The starting design was a 122-residue nanobody bound to an enamine/imine deaminase from Mycobacteroides salmoniphilum, mainly through its CDR2 and CDR3 loops. All the structures and binding effects described here came from computation rather than measurement.

Target sequence: MVDIHYGPLWKYKGRTGYAEYVETSAVAGTLYISGQAGYSSSGELPKKDMRTQIRNTFANIARLLKAANYPTNHVIKIHIYVTDMERALEAYDEVTEGLQQWGAAPTSVMTEVSRLASPDMLCEIEAVAVR

Starting nanobody: QVQLQESGGGLVQAGGSLRLSCAASGNISSDDAMGWYRQAPGKEREFVAGIISNRITSYADSVKGRFTISRDNAKNTVYLQMNSLKPEDTAVYYCAVYTEDGKLSENTASYWGQGTQVTVSS

Backbone model:
Amino acid sequence: MVDIHYGPLWKYKGRTGYAEYVETSAVAGTLYISGQAGYSSSGELPKKDMRTQIRNTFANIARLLKAANYPTNHVIKIHIYVTDMERALEAYDEVTEGLQQWGAAPTSVMTEVSRLASPDMLCEIEAVAVR
Amino acid sequence: QVQLQESGGGLVQAGGSLRLSCAASGNISSDDAMGWYRQAPGKEREFVAGIISNRITSYADSVKGRFTISRDNAKNTVYLQMNSLKPEDTAVYYCAVYTEDGKLSENTASYWGQGTQVTVSS
Repeated sequence: MVDIHYGPLWKYKGRTGYAEYVETSAVAGTLYISGQAGYSSSGELPKKDMRTQIRNTFANIARLLKAANYPTNHVIKIHIYVTDMERALEAYDEVTEGLQQWGAAPTSVMTEVSRLASPDMLCEIEAVAVR
Repeated sequence: QVQLQESGGGLVQAGGSLRLSCAASGNISSDDAMGWYRQAPGKEREFVAGIISNRITSYADSVKGRFTISRDNAKNTVYLQMNSLKPEDTAVYYCAVYTEDGKLSENTASYWGQGTQVTVSS
């Protein structure tokens, strides 16, 4: 059975932001999830809406985890790519809410990039989970 | 103001168990994080366990697998179940509450309890 041990936690408004480190042992499988964007379930990308794109991205990752039969609280690493750091920081509570819904405290980094693959993409998140 | 009262300390033989409680009163939210620290004689106060969102926990390496932190949000009470106790667990155990955002550490704790003594005899 996989063992996931969190290092020191970071908190934002009662929610976990990330862990300083995550140690895993007895890993039977690793799932690498390609960067997901903020497309809605109908396939639309909410233009100029960082908050909704972040929320949708977490939902999209959760859907992939379920399809692959990995629990959401087994996500151990995320990397958040954004095109506007100020807008992303204003919306960071969407990140911590998504993590809380997952029940996970992965290691995390958020990086501003000049562009993502589509001009309307404001964020993209890649993830790693274990079991 | 938040006031913290630890209880459940005492004398126990090595290999035994104790359950510490910390009741928080005053202006506290279920969103506030809580944790446990300990200080042995002549040593610095050290992190033992922390809990955010009633589910996400972190433990010092020296206690993982033996200690379990939990929280009852209805009572604003945090617990520390201590199993397989060792003489090196002897210390005063302190409850902490974190009302500010940031890293959960000794330096960021907003309120502290008065402490409860745990003594583990060999």

Residues are numbered sequentially along each chain, without an antibody numbering scheme. In CDR3, Gly102 and Leu104 paired backbone to backbone with target Lys11 and Leu9, part of a strand, while Asp101 formed a salt bridge with that lysine. In CDR2, Ile56 lay against target Tyr6, Leu9, Thr16, Gly103 and Ala104, and Ser58 and Tyr59 hydrogen-bonded along target His5 to Gly7. Framework Lys64 added a salt bridge to target Glu23. This design was the first reference, the best so far, on which edits were made and against which they were compared.

The Ser58Pro/Asp101Asn/Leu104Arg variant was scored against the reference, and its predicted binding was judged far worse. It could not be placed reliably on the target. Proline removed the hydroxyl of Ser58, which had hydrogen-bonded to the backbone of target Tyr6 and Gly7. Asparagine removed the charge that paired with target Lys11, and arginine put a positive charge beside that same lysine. Any of these could have contributed.

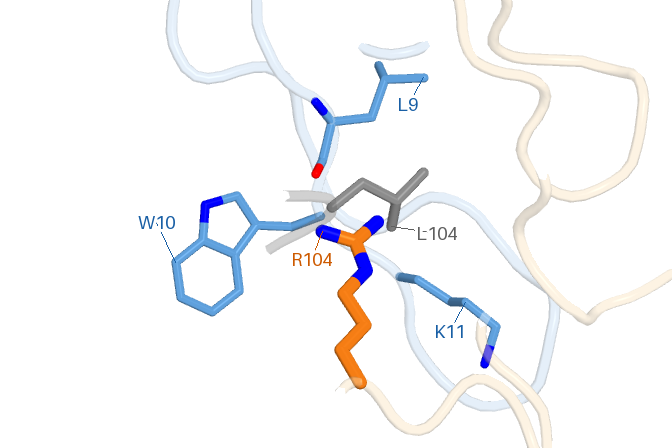
Leu104Arg, with the variant laid onto the earlier design's pose, is shown near target Leu9, Trp10 and Lys11, with the old side chain gray, the new one orange and target residues blue. Each close-up shows one of several predicted models, with close polar atoms joined by dashes; the discussion ignores those that don't recur across predictions.

For Ile56Gln/Gly102Leu/Lys103Arg, the computed verdict was much weaker binding. Again no dependable pose emerged. The edits made a hydrophobic CDR2 contact polar, added a side chain where the binder's backbone met target Lys11, and enlarged the residue lying on target Pro8, Trp10 and Glu20. Their separate effects could not be read from this variant.

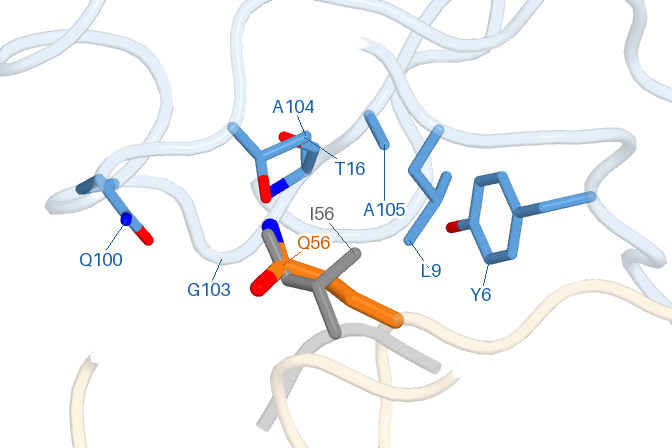
Ile56Gln is shown with target Tyr6, Leu9, Thr16, Gly103 and Ala104.

With Gly102Arg alone, the modelled interface bound far worse. The glycine had made a backbone hydrogen bond with target Lys11, and its replacement left no trustworthy pose. Both variants with a large side chain here fared badly, suggesting that the pairing needed glycine's small size or its freedom of backbone angles.

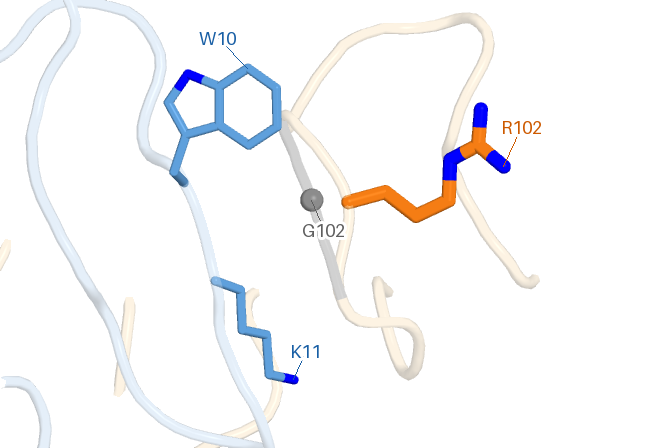
Gly102Arg is shown beside target Trp10 and Lys11.

Following Leu104Pro, the target was expected to be bound less well than by the reference. The leucine had rested on target Lys11 and shared a backbone hydrogen bond with target Leu9. Proline has no amide hydrogen and restricts the backbone, so it probably disturbed that pairing, although the variant's pose was too uncertain to tell.

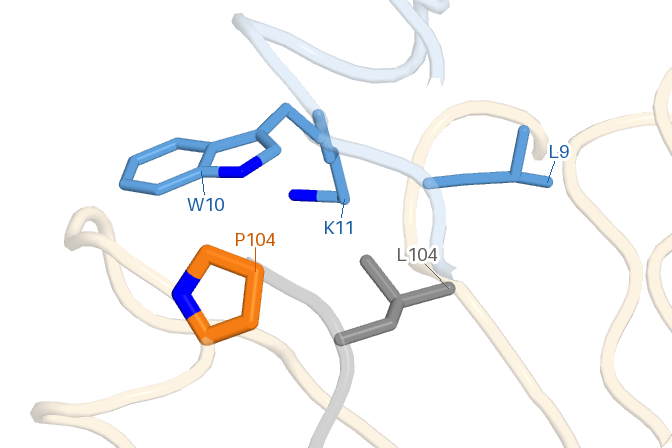
Leu104Pro, with the variant laid onto the earlier design's pose, is shown near target Leu9, Trp10 and Lys11.

The Asp101Glu variant's predicted affinity decreased, and its placement was uncertain. Besides forming the salt bridge, the aspartate had touched target Tyr12 and hydrogen-bonded to the backbone of target Lys13. Glutamate kept the charge but held it one carbon farther out, so the reach of the side chain apparently mattered too.

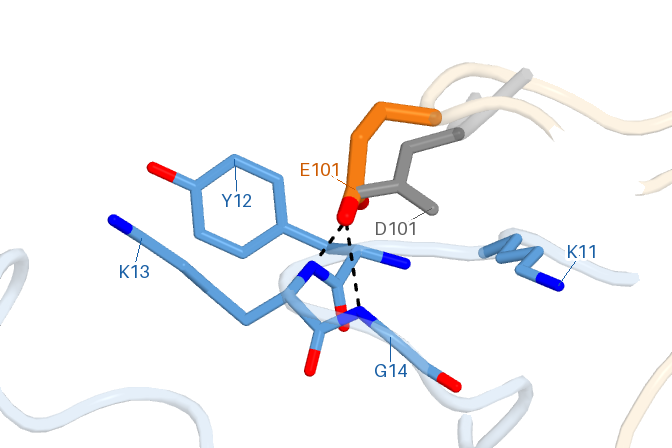
Asp101Glu is shown with target Lys11, Tyr12, Lys13 and Gly14.

Set against the reference, Lys103Leu was judged better in predicted binding. Leucine covered the same target residues as lysine, Pro8, Trp10 and Glu20, and framework Asp61 gained a hydrogen bond to target His5. The lysine had made no salt bridge with Glu20, so a nonpolar side chain plausibly suited the proline and tryptophan rings without giving up a charge pair. This variant became the reference.

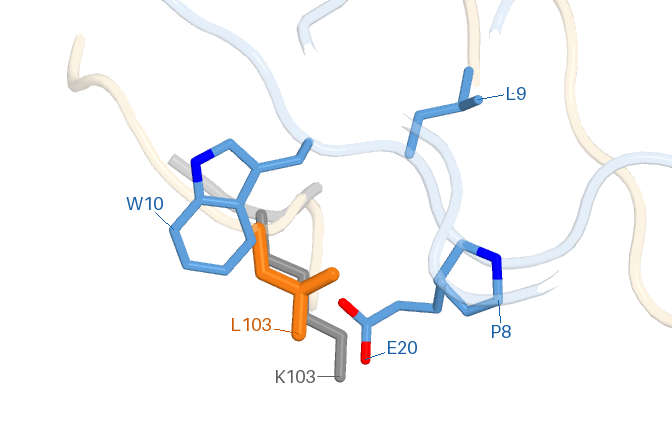
Lys103Leu is shown with target Pro8, Trp10 and Glu20.

The computed verdict on Asp101Val was a large loss of binding, with no reliable pose. Valine could supply neither the salt bridge to target Lys11 nor the hydrogen bond to the backbone of target Lys13. Together with the glutamate result, this suggested a need for a short, negatively charged side chain.

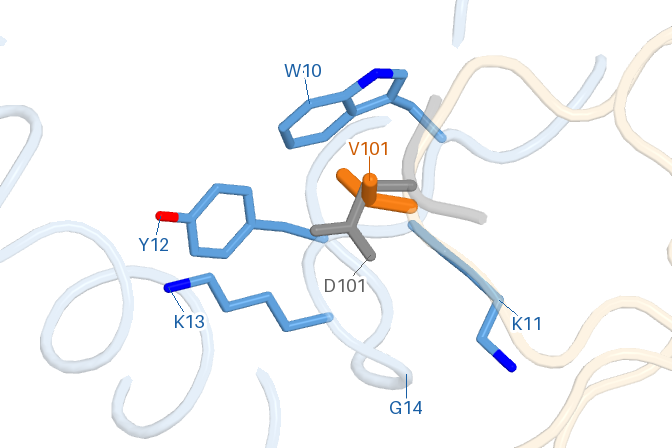
Asp101Val is shown with target Lys11, Tyr12, Lys13 and Gly14.

For Tyr98Trp, in CDR3, the interface was predicted to bind worse. Both aromatic residues only grazed target Lys11, while the binder's Ile52 lost its contact with target Arg15. The larger ring may have shifted its neighbors without adding useful contact of its own.

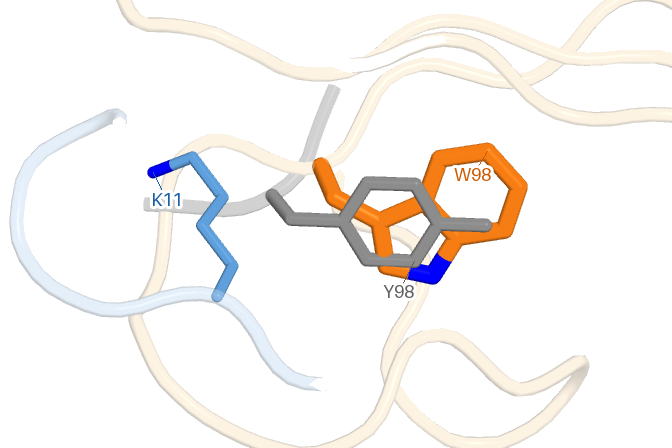
Tyr98Trp is shown near target Lys11.

After Ile56Tyr, the target was expected to be held more tightly than by the reference. Tyrosine kept Thr16 from the isoleucine's broad set of target contacts and added a hydrogen bond to the backbone of helical target Gln100. Elsewhere, the binder's Asp31 gained a backbone hydrogen bond to Lys11, Ile52 reached Gly14 and Arg55 met Gln100, while Ser53 and Ser58 lost hydrogen bonds and Asp101 lost packing on target Lys13. A ring long enough to carry a hydroxyl to the helix seemed worth the trade, and the edit was kept.

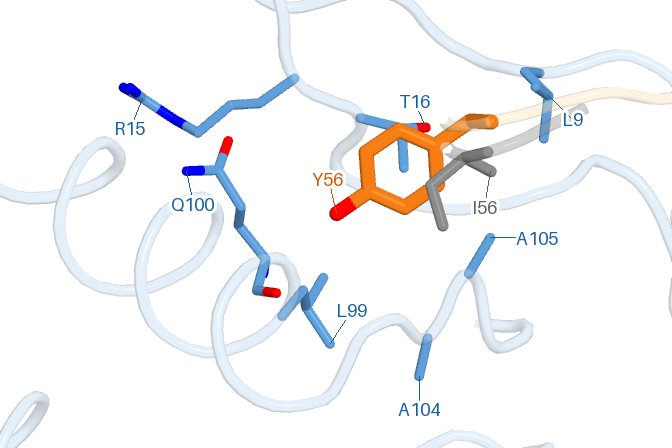
Ile56Tyr is shown with target Leu9, Thr16, Leu99 and Gln100.

The modelled affinity of the Tyr59Thr variant increased. Tyrosine had bonded to target His5 only through its own backbone, whereas threonine kept that bond and added one from its side chain. The binder's Asp61 also gained a hydrogen bond to target Tyr21, though Arg55 lost one to the backbone of target Gln100. A hydroxyl close to the main chain seemed well placed for the histidine. The new reference carried Lys103Leu, Ile56Tyr and Tyr59Thr.

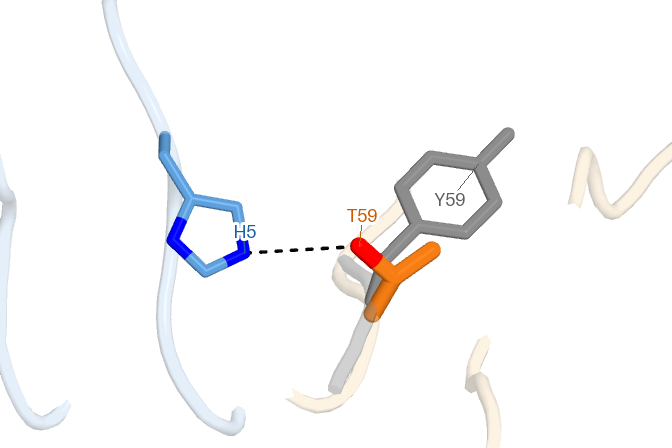
Tyr59Thr is shown beside target His5.

When Asp32Tyr, in CDR1, was compared with the reference, its predicted binding was judged worse. Either residue only brushed target Lys11, and the binder's Arg55 regained its hydrogen bond to the backbone of target Gln100. These contacts did not explain the decline.

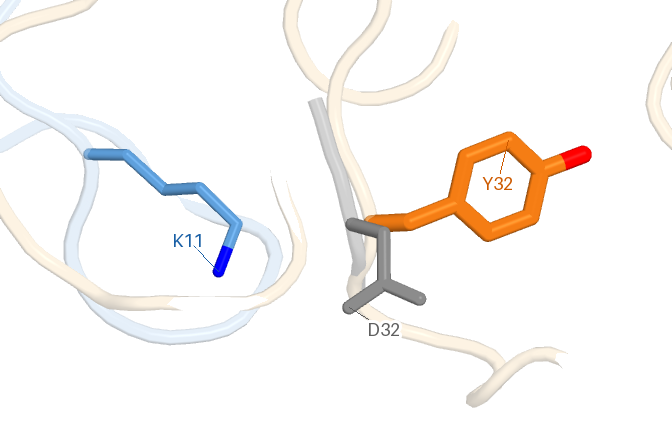
Asp32Tyr is shown near target Lys11.

For Thr57Lys, the computed verdict was that binding held about steady. Like threonine, lysine made only marginal contact with target Tyr6 and Leu9, so this CDR2 position appeared to contribute little directly. The reference kept its threonine.

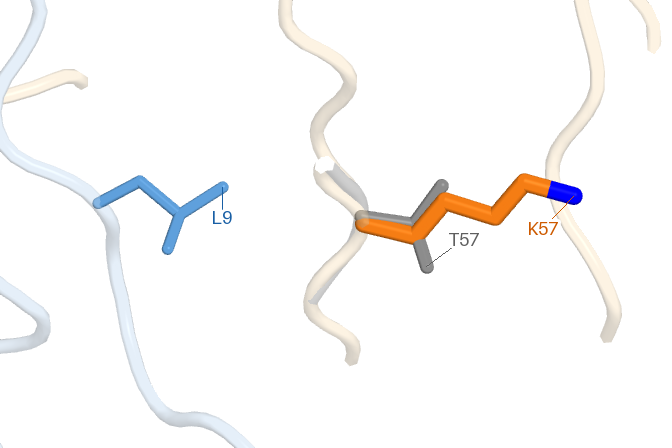
Thr57Lys is shown near target Leu9.

With Thr57Ile, the modelled interface bound less well. Isoleucine likewise stayed at the fringe of target Tyr6 and Leu9. The neighboring Ser58 exchanged packing on Tyr6 for a hydrogen bond to its backbone, and the binder's Asp61 lost its bond to target Tyr21, so the cost may have been indirect.

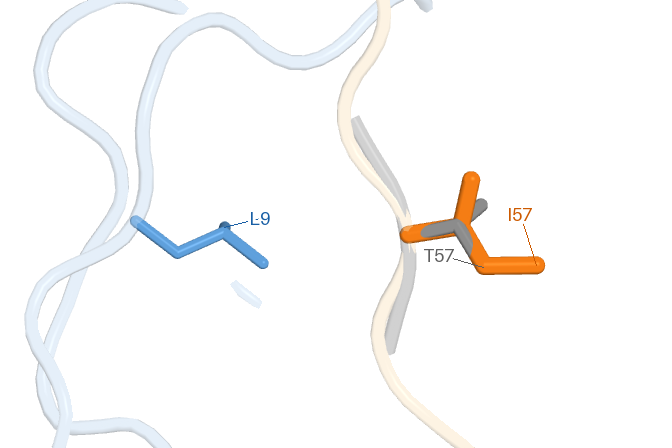
Thr57Ile is shown near target Leu9.

Following the reversion Tyr56Ile, the target was expected to be bound more weakly than by the reference. Isoleucine again spread over target Tyr6, Leu9, Thr16 and Gly103, and the binder's Ser53, Arg55 and Ser58 recovered hydrogen bonds. However, Asp31 lost its hold on target Lys11 and Lys13, and Ile52 left target Gly14. Tyrosine was thus preferred in both backgrounds, perhaps for how it seated the rest of the binder, even though isoleucine touched more of the target.

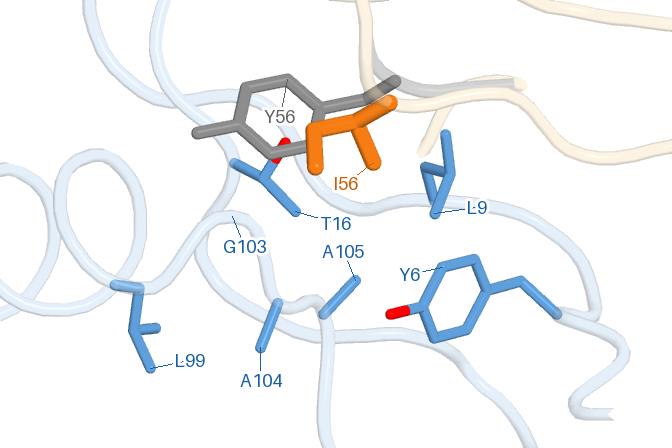
Tyr56Ile is shown with target Tyr6, Leu9, Thr16 and Gly103.

The predicted affinity of the Ser53Asn/Arg55Tyr/Asn107Glu variant rose. Ser53 had by now only skimmed target Gly14, whereas asparagine hydrogen-bonded to that glycine's backbone and to target Gln100. Arg55 had lacked a stable contact, whereas tyrosine lay against target Gly103 and bonded to its backbone. The binder's Tyr56 also settled against Gln100 and bonded to the backbone of target Leu99 and Gln100. Position 107, in CDR3, made no lasting contact before or after. The new CDR2 contacts offered a likely explanation, but no edit could be credited alone, and all three were carried forward.

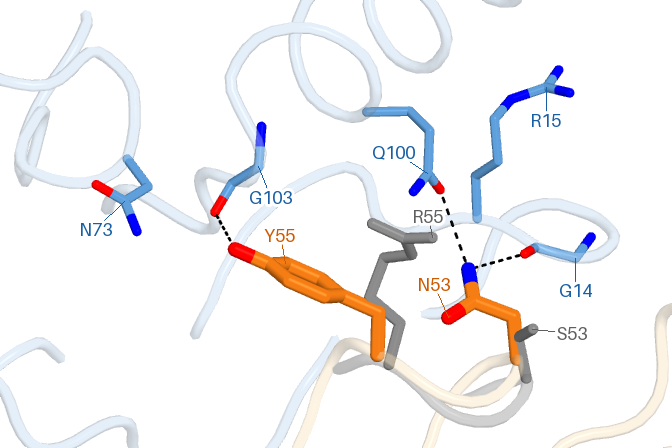
Ser53Asn and Arg55Tyr are shown with target Gly14, Arg15, Gln100 and Gly103.

Scored against this reference, Thr57Leu was judged worse in predicted binding. Leucine, like threonine, scarcely reached target Tyr6 and Leu9, and the contacts gave no clear reason for the loss. Since isoleucine had also lost ground while lysine had not, this peripheral position may have preferred a polar side chain.

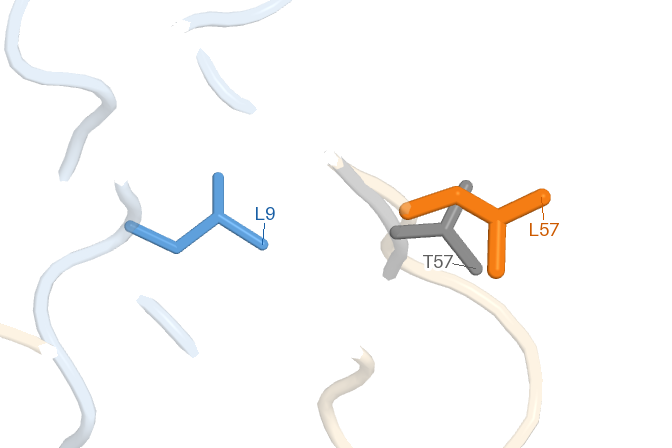
Thr57Leu is shown near target Leu9.

The best design overall therefore carried Ser53Asn/Arg55Tyr/Ile56Tyr/Tyr59Thr/Lys103Leu/Asn107Glu. It was predicted to bind far better than the starting nanobody, and its interface was modelled with confidence.

Final nanobody: QVQLQESGGGLVQAGGSLRLSCAASGNISSDDAMGWYRQAPGKEREFVAGIINNYYTSTADSVKGRFTISRDNAKNTVYLQMNSLKPEDTAVYYCAVYTEDGLLSEETASYWGQGTQVTVSS

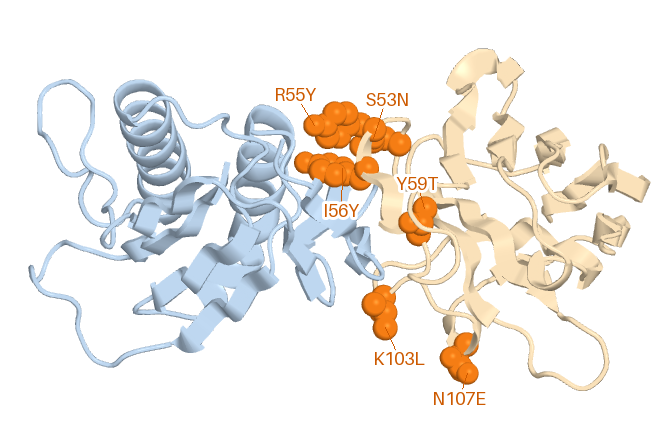
The whole final complex is shown with the target pale blue, the binder pale orange and the side chains that differ from the start as orange spheres.

For this target, the predictions favored a CDR3 that paired with the backbone of target Leu9 and Lys11, using glycine at binder position 102 and leucine at 104. Beside them, they favored the short acid Asp101, which finally formed salt bridges with target Lys11 and Lys13, and the nonpolar Leu103 over target Pro8 and Trp10.

In CDR2, they favored tyrosine at 56, reaching from target Thr16 to the backbone around Leu99 and Gln100, and a small hydroxyl side chain at 59 for target His5. Asn53 and Tyr55, supported only as part of a combined edit, supplied hydrogen bonds to target Gly14, Gln100 and Gly103. The binder's Asp31, Ile52, Ser58, Asp61 and Lys64 completed the interface, though none was varied alone. The predictions argued against bulk at 102, proline at 104, a longer or uncharged side chain at 101, larger aromatics at 32 and 98, and branched hydrophobic residues at 57.